# Exploring a nanobody interface with RsfS

The target is ribosomal silencing factor RsfS from Clostridia.

Target sequence: MESNQNLAEEIGRLIDSKKGDDIVILDLRGISSVADYFVIASGNSDRQVVAIADHVEDELAKHGIYSKYKDGMKTGRWVVIDYHDILVHIFHKEERDYYNLERLWNDAKKIVLTVDSKGSIHYN

Starting nanobody, numbered sequentially along the chain: QVQLVESGGGLVQAGDSLRLSCAASGLTNIYWVLGWFRQAPGREREFVASILVLDGTTYGTDSVKGRFAISRDNAKNTMYLQMNSLKPEDTAVYYCAAHRISAGPDDYGYWGQGTQVTVSS

Folding the sequences together gives this model.
Amino acid sequence: MESNQNLAEEIGRLIDSKKGDDIVILDLRGISSVADYFVIASGNSDRQVVAIADHVEDELAKHGIYSKYKDGMKTGRWVVIDYHDILVHIFHKEERDYYNLERLWNDAKKIVLTVDSKGSIHYN
Amino acid sequence: QVQLVESGGGLVQAGDSLRLSCAASGLTNIYWVLGWFRQAPGREREFVASILVLDGTTYGTDSVKGRFAISRDNAKNTMYLQMNSLKPEDTAVYYCAAHRISAGPDDYGYWGQGTQVTVSS
Repeated sequence: MESNQNLAEEIGRLIDSKKGDDIVILDLRGISSVADYFVIASGNSDRQVVAIADHVEDELAKHGIYSKYKDGMKTGRWVVIDYHDILVHIFHKEERDYYNLERLWNDAKKIVLTVDSKGSIHYN
Repeated sequence: QVQLVESGGGLVQAGDSLRLSCAASGLTNIYWVLGWFRQAPGREREFVASILVLDGTTYGTDSVKGRFAISRDNAKNTMYLQMNSLKPEDTAVYYCAAHRISAGPDDYGYWGQGTQVTVSS
């Protein structure tokens, strides 16, 4: 079943449309019970982090998709948005280096997203 | 309401081991950081170790690296600090602390009352 992968990729595209940096999808299926996917990205400022998070939520809400939990909007340093099987992590660049979540999941399949001018996702 | 209760402190001799426990209640989701701090008389409180509830990742200060280990029992909502090869310099009140991941690593908003650890030579 690939429906959660499609949603994780769409979240990646939404983050990219707001100029989020270093967008990574971690496939945790069969590795962790915490979630099926992490979507991890960076913003260059606390305001950009909040703007990215708002955009993701606003666009998904148009399709009836609502988060279970969200935190970090006040500071814009680490915003987490919990969509049950997909955890979205939007960091200020400084906090991303400190926590380095992708290092912890050595066994995860890592997808580094590049979105071309047609909106197509390219894996590294 | 978040409540943190330490236990396991006491008087031991240099070279001994001791395990501290922190019962953490009121953590309603996995988006928390739990930590240990210590404060010796006349000194500022210092970070010892922390653990992410989300995935169990640990962080520790260099001065205790290799001697202290933080861990957590998810089923019991209890955090532990295993302290090995204790030295008189480790004498302090040890505090359990917590913050939401969104608050950042320097902003612990919840604290226990502390447990005394005394290491005699």

All structures and binding effects here are computed predictions, not experimental measurements.

## 1. What does L54→I do in CDR2?

Prediction: The design scores level with the starting nanobody, which remains the current lead.

Leucine only grazes the target's V34, F38, L87 and H89, while isoleucine settles against F38 and L87. Packing elsewhere is lost, on target Y69, D71 and Y99, which may cancel that gain.

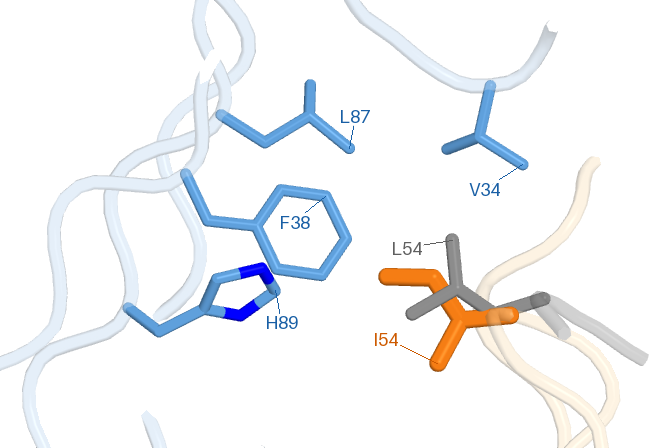
L54→I, with the old side chain gray, the new one orange, and target V34, F38, L87 and H89 blue. Dashes in these pictures mark polar contacts in a single prediction; a bond that most other predictions lack is treated as absent in the text.

## 2. How does I30→L fare in CDR1?

Prediction: It scores far below the current lead and is dropped.

Isoleucine brushes target V34, and with leucine the nanobody cannot be placed reliably. That faint original contact does not explain so large a penalty.

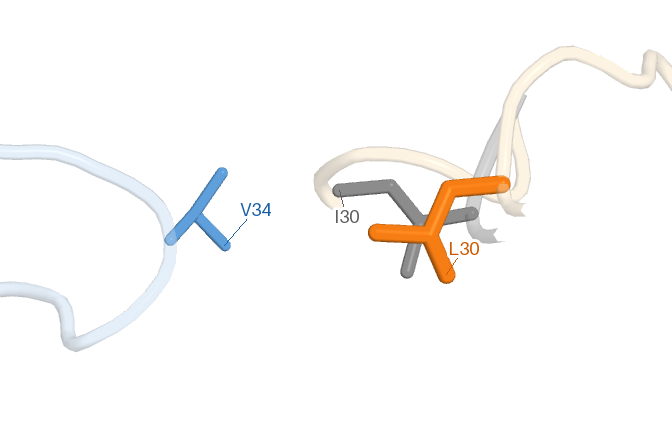
I30→L beside target V34.

## 3. What follows from H99→K in CDR3?

Prediction: This substitution is expected to enhance affinity greatly, and the design becomes the current lead.

Histidine hardly reaches the target's Y99, whereas lysine hydrogen-bonds to it, probably helped by its longer, flexible side chain. Binder P105 also shifts its packing from target Y99 to E95.

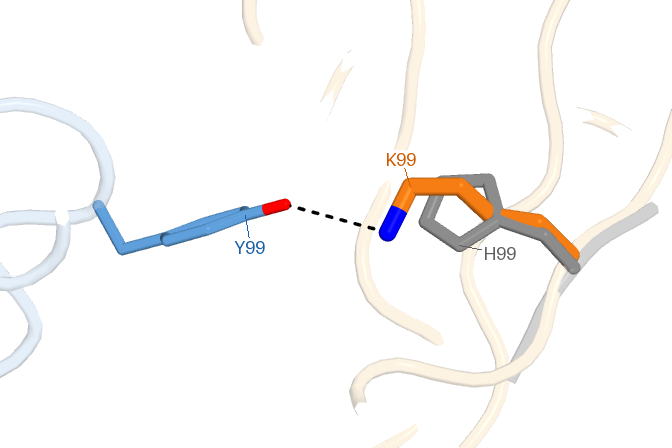
H99→K beside target Y99.

## 4. What happens with D55→F in CDR2?

Prediction: The design underperforms the current lead in silico and is set aside.

Aspartate rests against target W105. Phenylalanine keeps that contact and reaches target F38, W78 and L101 as well. An aromatic ring seems suited to this hydrophobic patch, so the contacts leave the decline unexplained.

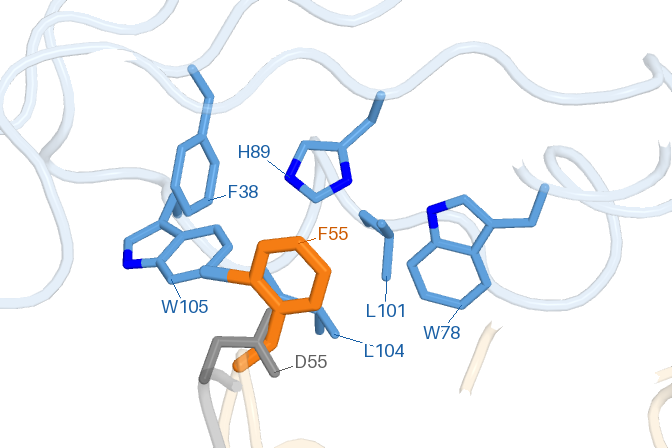
D55→F among target F38, W78, L101 and W105.

## 5. What is the effect of Y31→F in CDR1?

Prediction: Removing the hydroxyl is predicted to impair binding, so tyrosine stays.

Both rings lie against target Y69, V80 and D82, but only tyrosine can hydrogen-bond to D82. Phenylalanine adds packing on target L87, which apparently cannot make up for that bond.

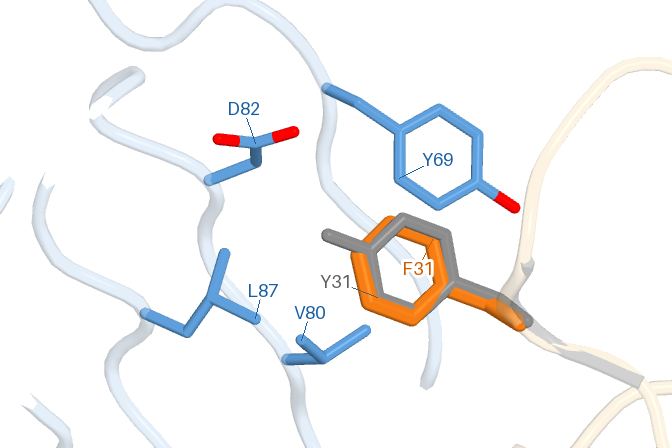
Y31→F with target Y69, V80, D82 and L87.

## 6. How does T57→I in CDR2 compare?

Prediction: The calculation shows no clear preference, and the current lead stands.

Threonine meets target L104, and isoleucine extends the contact to L101. A nonpolar side chain is compatible with these leucines, but the extra packing brings no evident benefit.

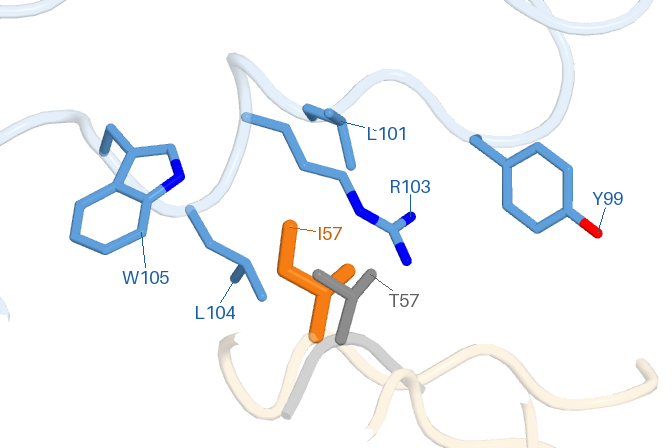
T57→I near target L101 and L104.

## 7. What do L54→R, Y59→I and R100→Y do together?

Prediction: The combination is strongly disfavored by the calculation and is discarded.

In the current lead's CDR2, L54 lies against target F38, and Y59 packs against target Y99 and bonds to its backbone. In CDR3, R100 hydrogen-bonds to target Y69 and forms a salt bridge with D71. The variant has no dependable binding geometry. Charge in a hydrophobic patch or lost polar bonds could be responsible, but no substitution can be singled out.

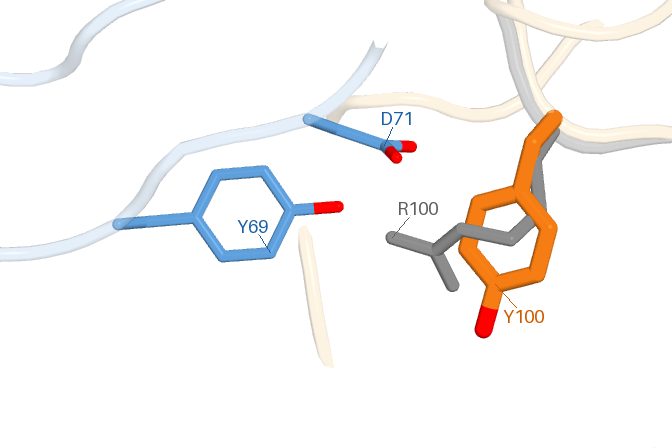
R100→Y near target Y69 and D71, with the variant overlaid on the earlier design's pose.

## 8. What does L52→I change in CDR2?

Prediction: It is expected to reduce affinity, and the current lead keeps leucine.

Either isomer contacts target W78 and Y99. However, binder Y59 loses its packing and backbone hydrogen bond with target Y99 and leans on Y98 instead, so the cost may be indirect.

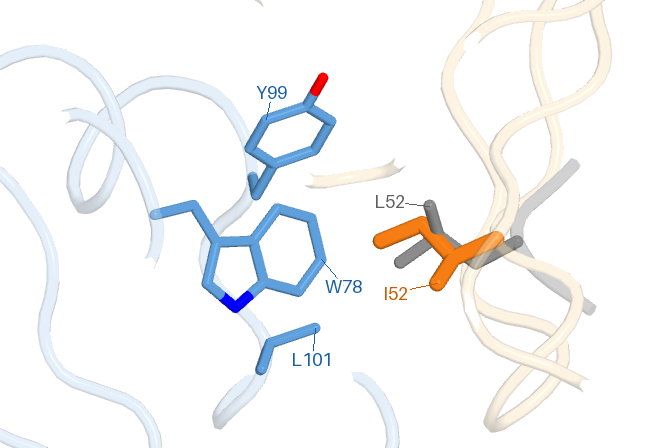
L52→I beside target W78, Y99 and L101.

## 9. How does S102→K play out in CDR3?

Prediction: The design falls far below the current lead in silico, so serine stays.

Serine nestles against target D71 and hydrogen-bonds to it, while also making a backbone hydrogen bond with target T75. With lysine, the model finds no convincing placement. Its charge complements aspartate, but it may be too long for this loop.

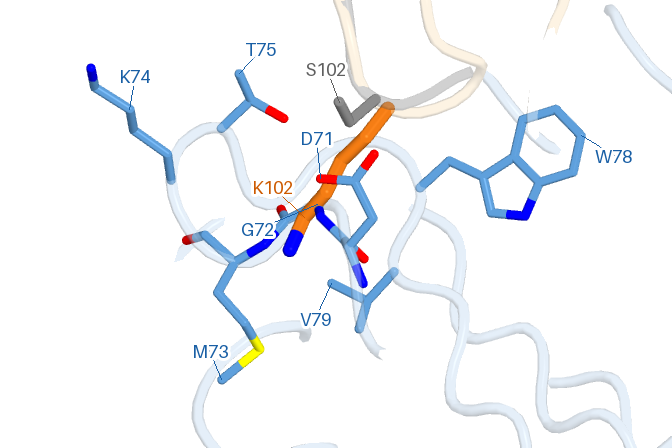
S102→K near target D71, G72 and T75, with the variant superimposed on the earlier design's pose.

## 10. What comes of L54→Y in CDR2?

Prediction: Tyrosine is predicted to impair binding severely and is not kept.

Leucine sits against target F38 in the current lead, while the variant's position on RsfS is uncertain. Since isoleucine is tolerated, this site may prefer a medium aliphatic side chain to a large ring with a polar tip.

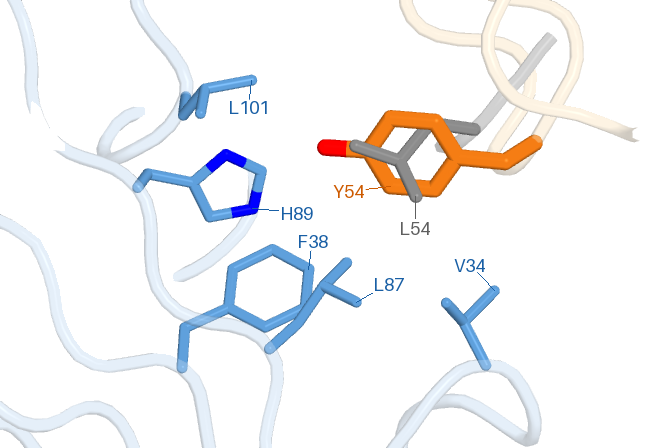
L54→Y among target V34, F38, L87 and H89.

## 11. How do D55→F, T57→I and P105→H combine?

Prediction: The design scores far above the current lead and replaces it, carrying all three substitutions forward.

In CDR2, position 55 trades target W105 for F38 and L104, and position 57 adds target R103 to its L104 contact. In CDR3, proline only rests on target E95, whereas histidine makes side-chain and backbone hydrogen bonds with it and packs against E95, Y98 and Y99. Binder I30 also settles onto target V34.

Neither CDR2 substitution helps alone, which points toward histidine or a cooperative effect, but this design cannot separate the two.

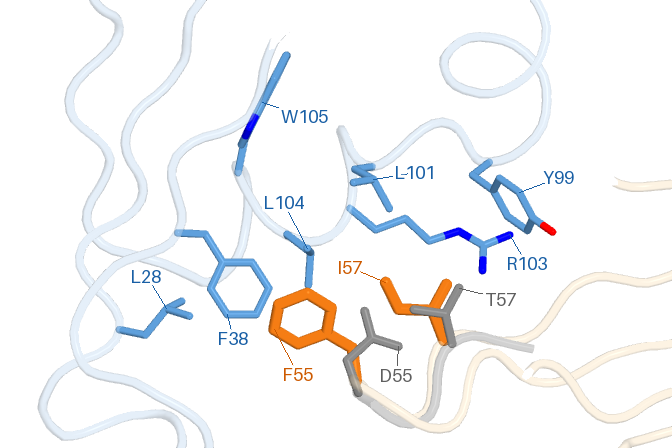
D55→F and T57→I near target F38, R103, L104 and W105.

## 12. Where does H105→R in CDR3 leave the design?

Prediction: A large drop in affinity is expected, so histidine stays.

Arginine forms a salt bridge with target E95 and still meets Y98, but gives up histidine's hydrogen bonds to E95 and packing on E95 and Y99. Binder F55 and I57 also shift. The compact ring's fit seems to matter more than charge pairing.

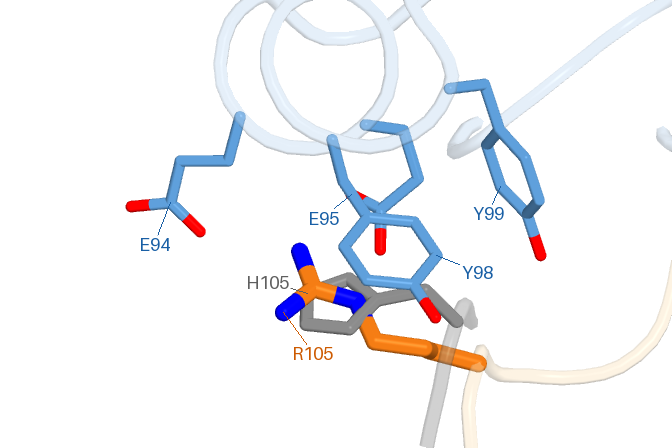
H105→R beside target E95, Y98 and Y99.

## 13. What happens to CDR1 with I30→G?

Prediction: The design scores about even with the current lead, which is retained.

Glycine loses isoleucine's packing on target V34 and only skims Y69. CDR2 contacts rearrange, with binder F55 picking up target V34 and L87. The side chain at position 30 thus appears dispensable, leaving leucine's penalty puzzling.

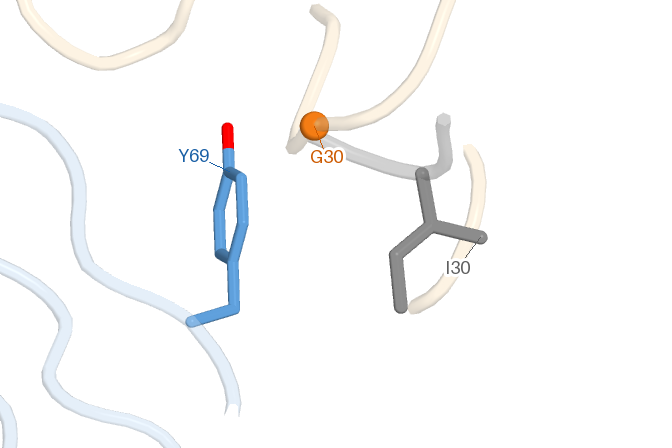
I30→G near target Y69, with the old binder overlaid on the new pose.

## 14. What does L52→I do in this version of CDR2?

Prediction: It outperforms the current lead in silico and is carried forward.

Leucine now contacts only target W78, and isoleucine adds Y99. In design 8, it gains no new partner and binder Y59 loses its hydrogen bond, whereas here that bond survives. The surrounding substitutions plausibly explain the reversal.

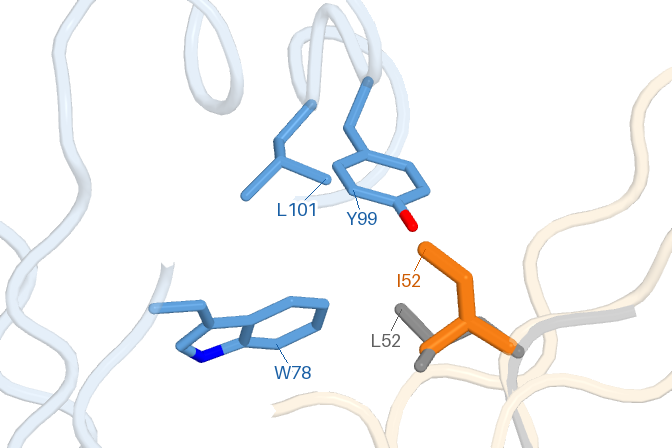
L52→I with target W78, Y99 and L101.

## 15. What results from I52→L, F55→D and I57→M in CDR2?

Prediction: Expected affinity is essentially unchanged, and the current lead holds.

Leucine keeps target W78 but loses Y99. Aspartate gives up phenylalanine's contacts with target F38, W78, H89 and L101, keeping L104 and adding W105. Methionine reaches beyond target L104 to L101 and R103, and binder V33 now meets target Y99. These gains may offset the losses.

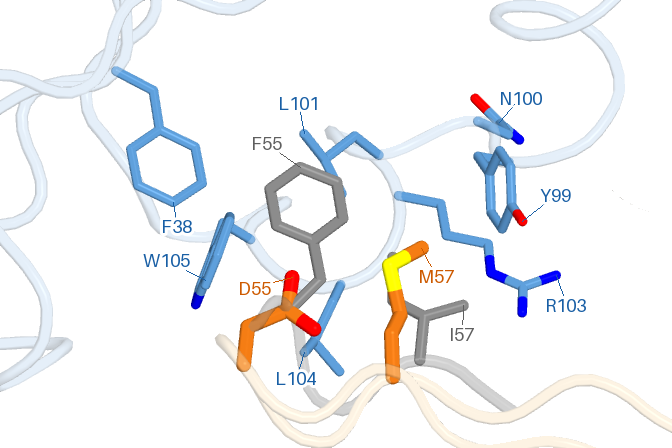
F55→D and I57→M near target F38, L101, R103, L104 and W105.

## 16. How does CDR3 respond to R100→V, I101→V and S102→V?

Prediction: The calculation heavily disfavors the trio, and it is not adopted.

Position 100 loses its bonds to target Y69 and D71 and finds no stable partner. Position 101 keeps target W78 but loses V80. Position 102 packs against target D71 and G72 and retains the backbone bond with T75, but no longer hydrogen-bonds to D71. Leaving that aspartate without these polar partners is a likely cost, though the individual effects are unresolved.

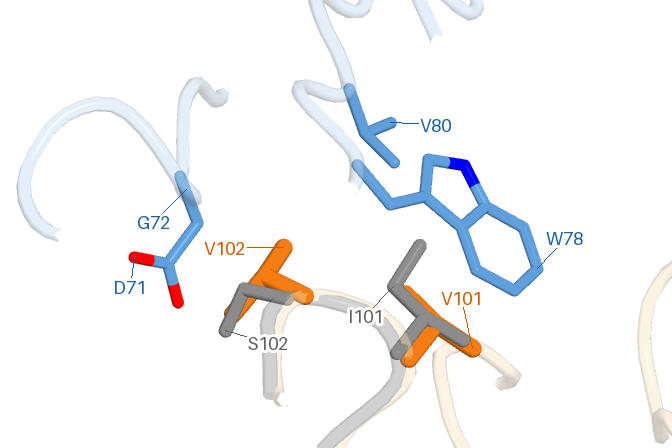
S102→V and I101→V beside target D71, G72, W78 and V80.

## 17. What is the joint effect of F55→D, H105→P and G109→P?

Prediction: The design scores well below the current lead, a large setback that is not carried forward.

In CDR2, aspartate exchanges phenylalanine's broad packing for target W105 alone, and binder Y59 loses its hold on target Y99. In CDR3, P105 touches target E95 and Y98 but lacks histidine's hydrogen bonds and Y99 contact. Position 109 has no lasting target contact either way, though proline could strain the loop. Because design 15 tolerates aspartate, the prolines are the likelier causes.

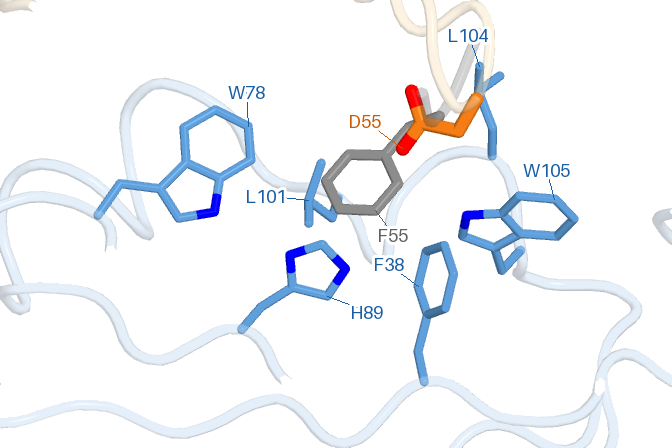
F55→D among target F38, W78, H89, L101, L104 and W105.

## 18. How does N29→F in CDR1 affect the design?

Prediction: It underperforms by a wide margin in silico, so asparagine stays.

Asparagine lightly touches target Y69, while phenylalanine finds no consistent partner. Binder Y31 loses target V80, and the backbone bonds linking binder S102 and H105 to target T75 and E95 disappear. This wider disturbance may outweigh some new CDR2 packing.

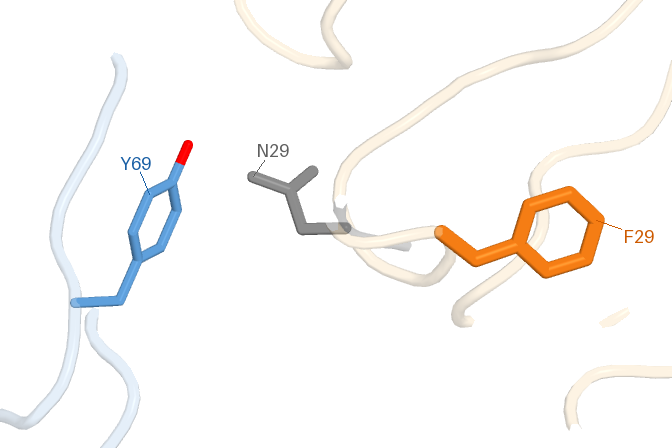
N29→F beside target Y69.

## What does RsfS want from a binder?

Design 14 is the best overall and scores far above the start. It carries L52→I, D55→F, T57→I, H99→K and P105→H, and its interface is predicted with confidence.

Final sequence: QVQLVESGGGLVQAGDSLRLSCAASGLTNIYWVLGWFRQAPGREREFVASIIVLFGITYGTDSVKGRFAISRDNAKNTMYLQMNSLKPEDTAVYYCAAKRISAGHDDYGYWGQGTQVTVSS

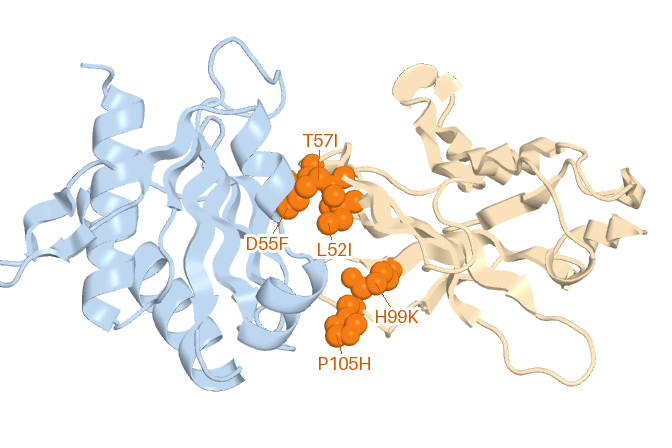
The final complex, with the target pale blue, the binder pale orange, and side chains that differ from the start as orange spheres.

The predictions favor well-placed polar groups: binder Y31's hydroxyl for target D82, binder K99 and Y59 for target Y99, binder R100 and a small S102 for target D71, and binder H105's hydrogen-bonding ring for target E95.

For packing, they favor medium aliphatic side chains at binder positions 52 and 101 against target W78, and at 54 against target F38. Binder positions 55 and 57 accept more varied chemistry, and the preferred isomer at 52 depends on the rest of the design.

They disfavor tyrosine at binder position 54, lysine at 102, arginine at 105, phenylalanine at 29 or 31, and leucine at 30. Overall, the predictions favor preserving the polar network over simply adding hydrophobic contact.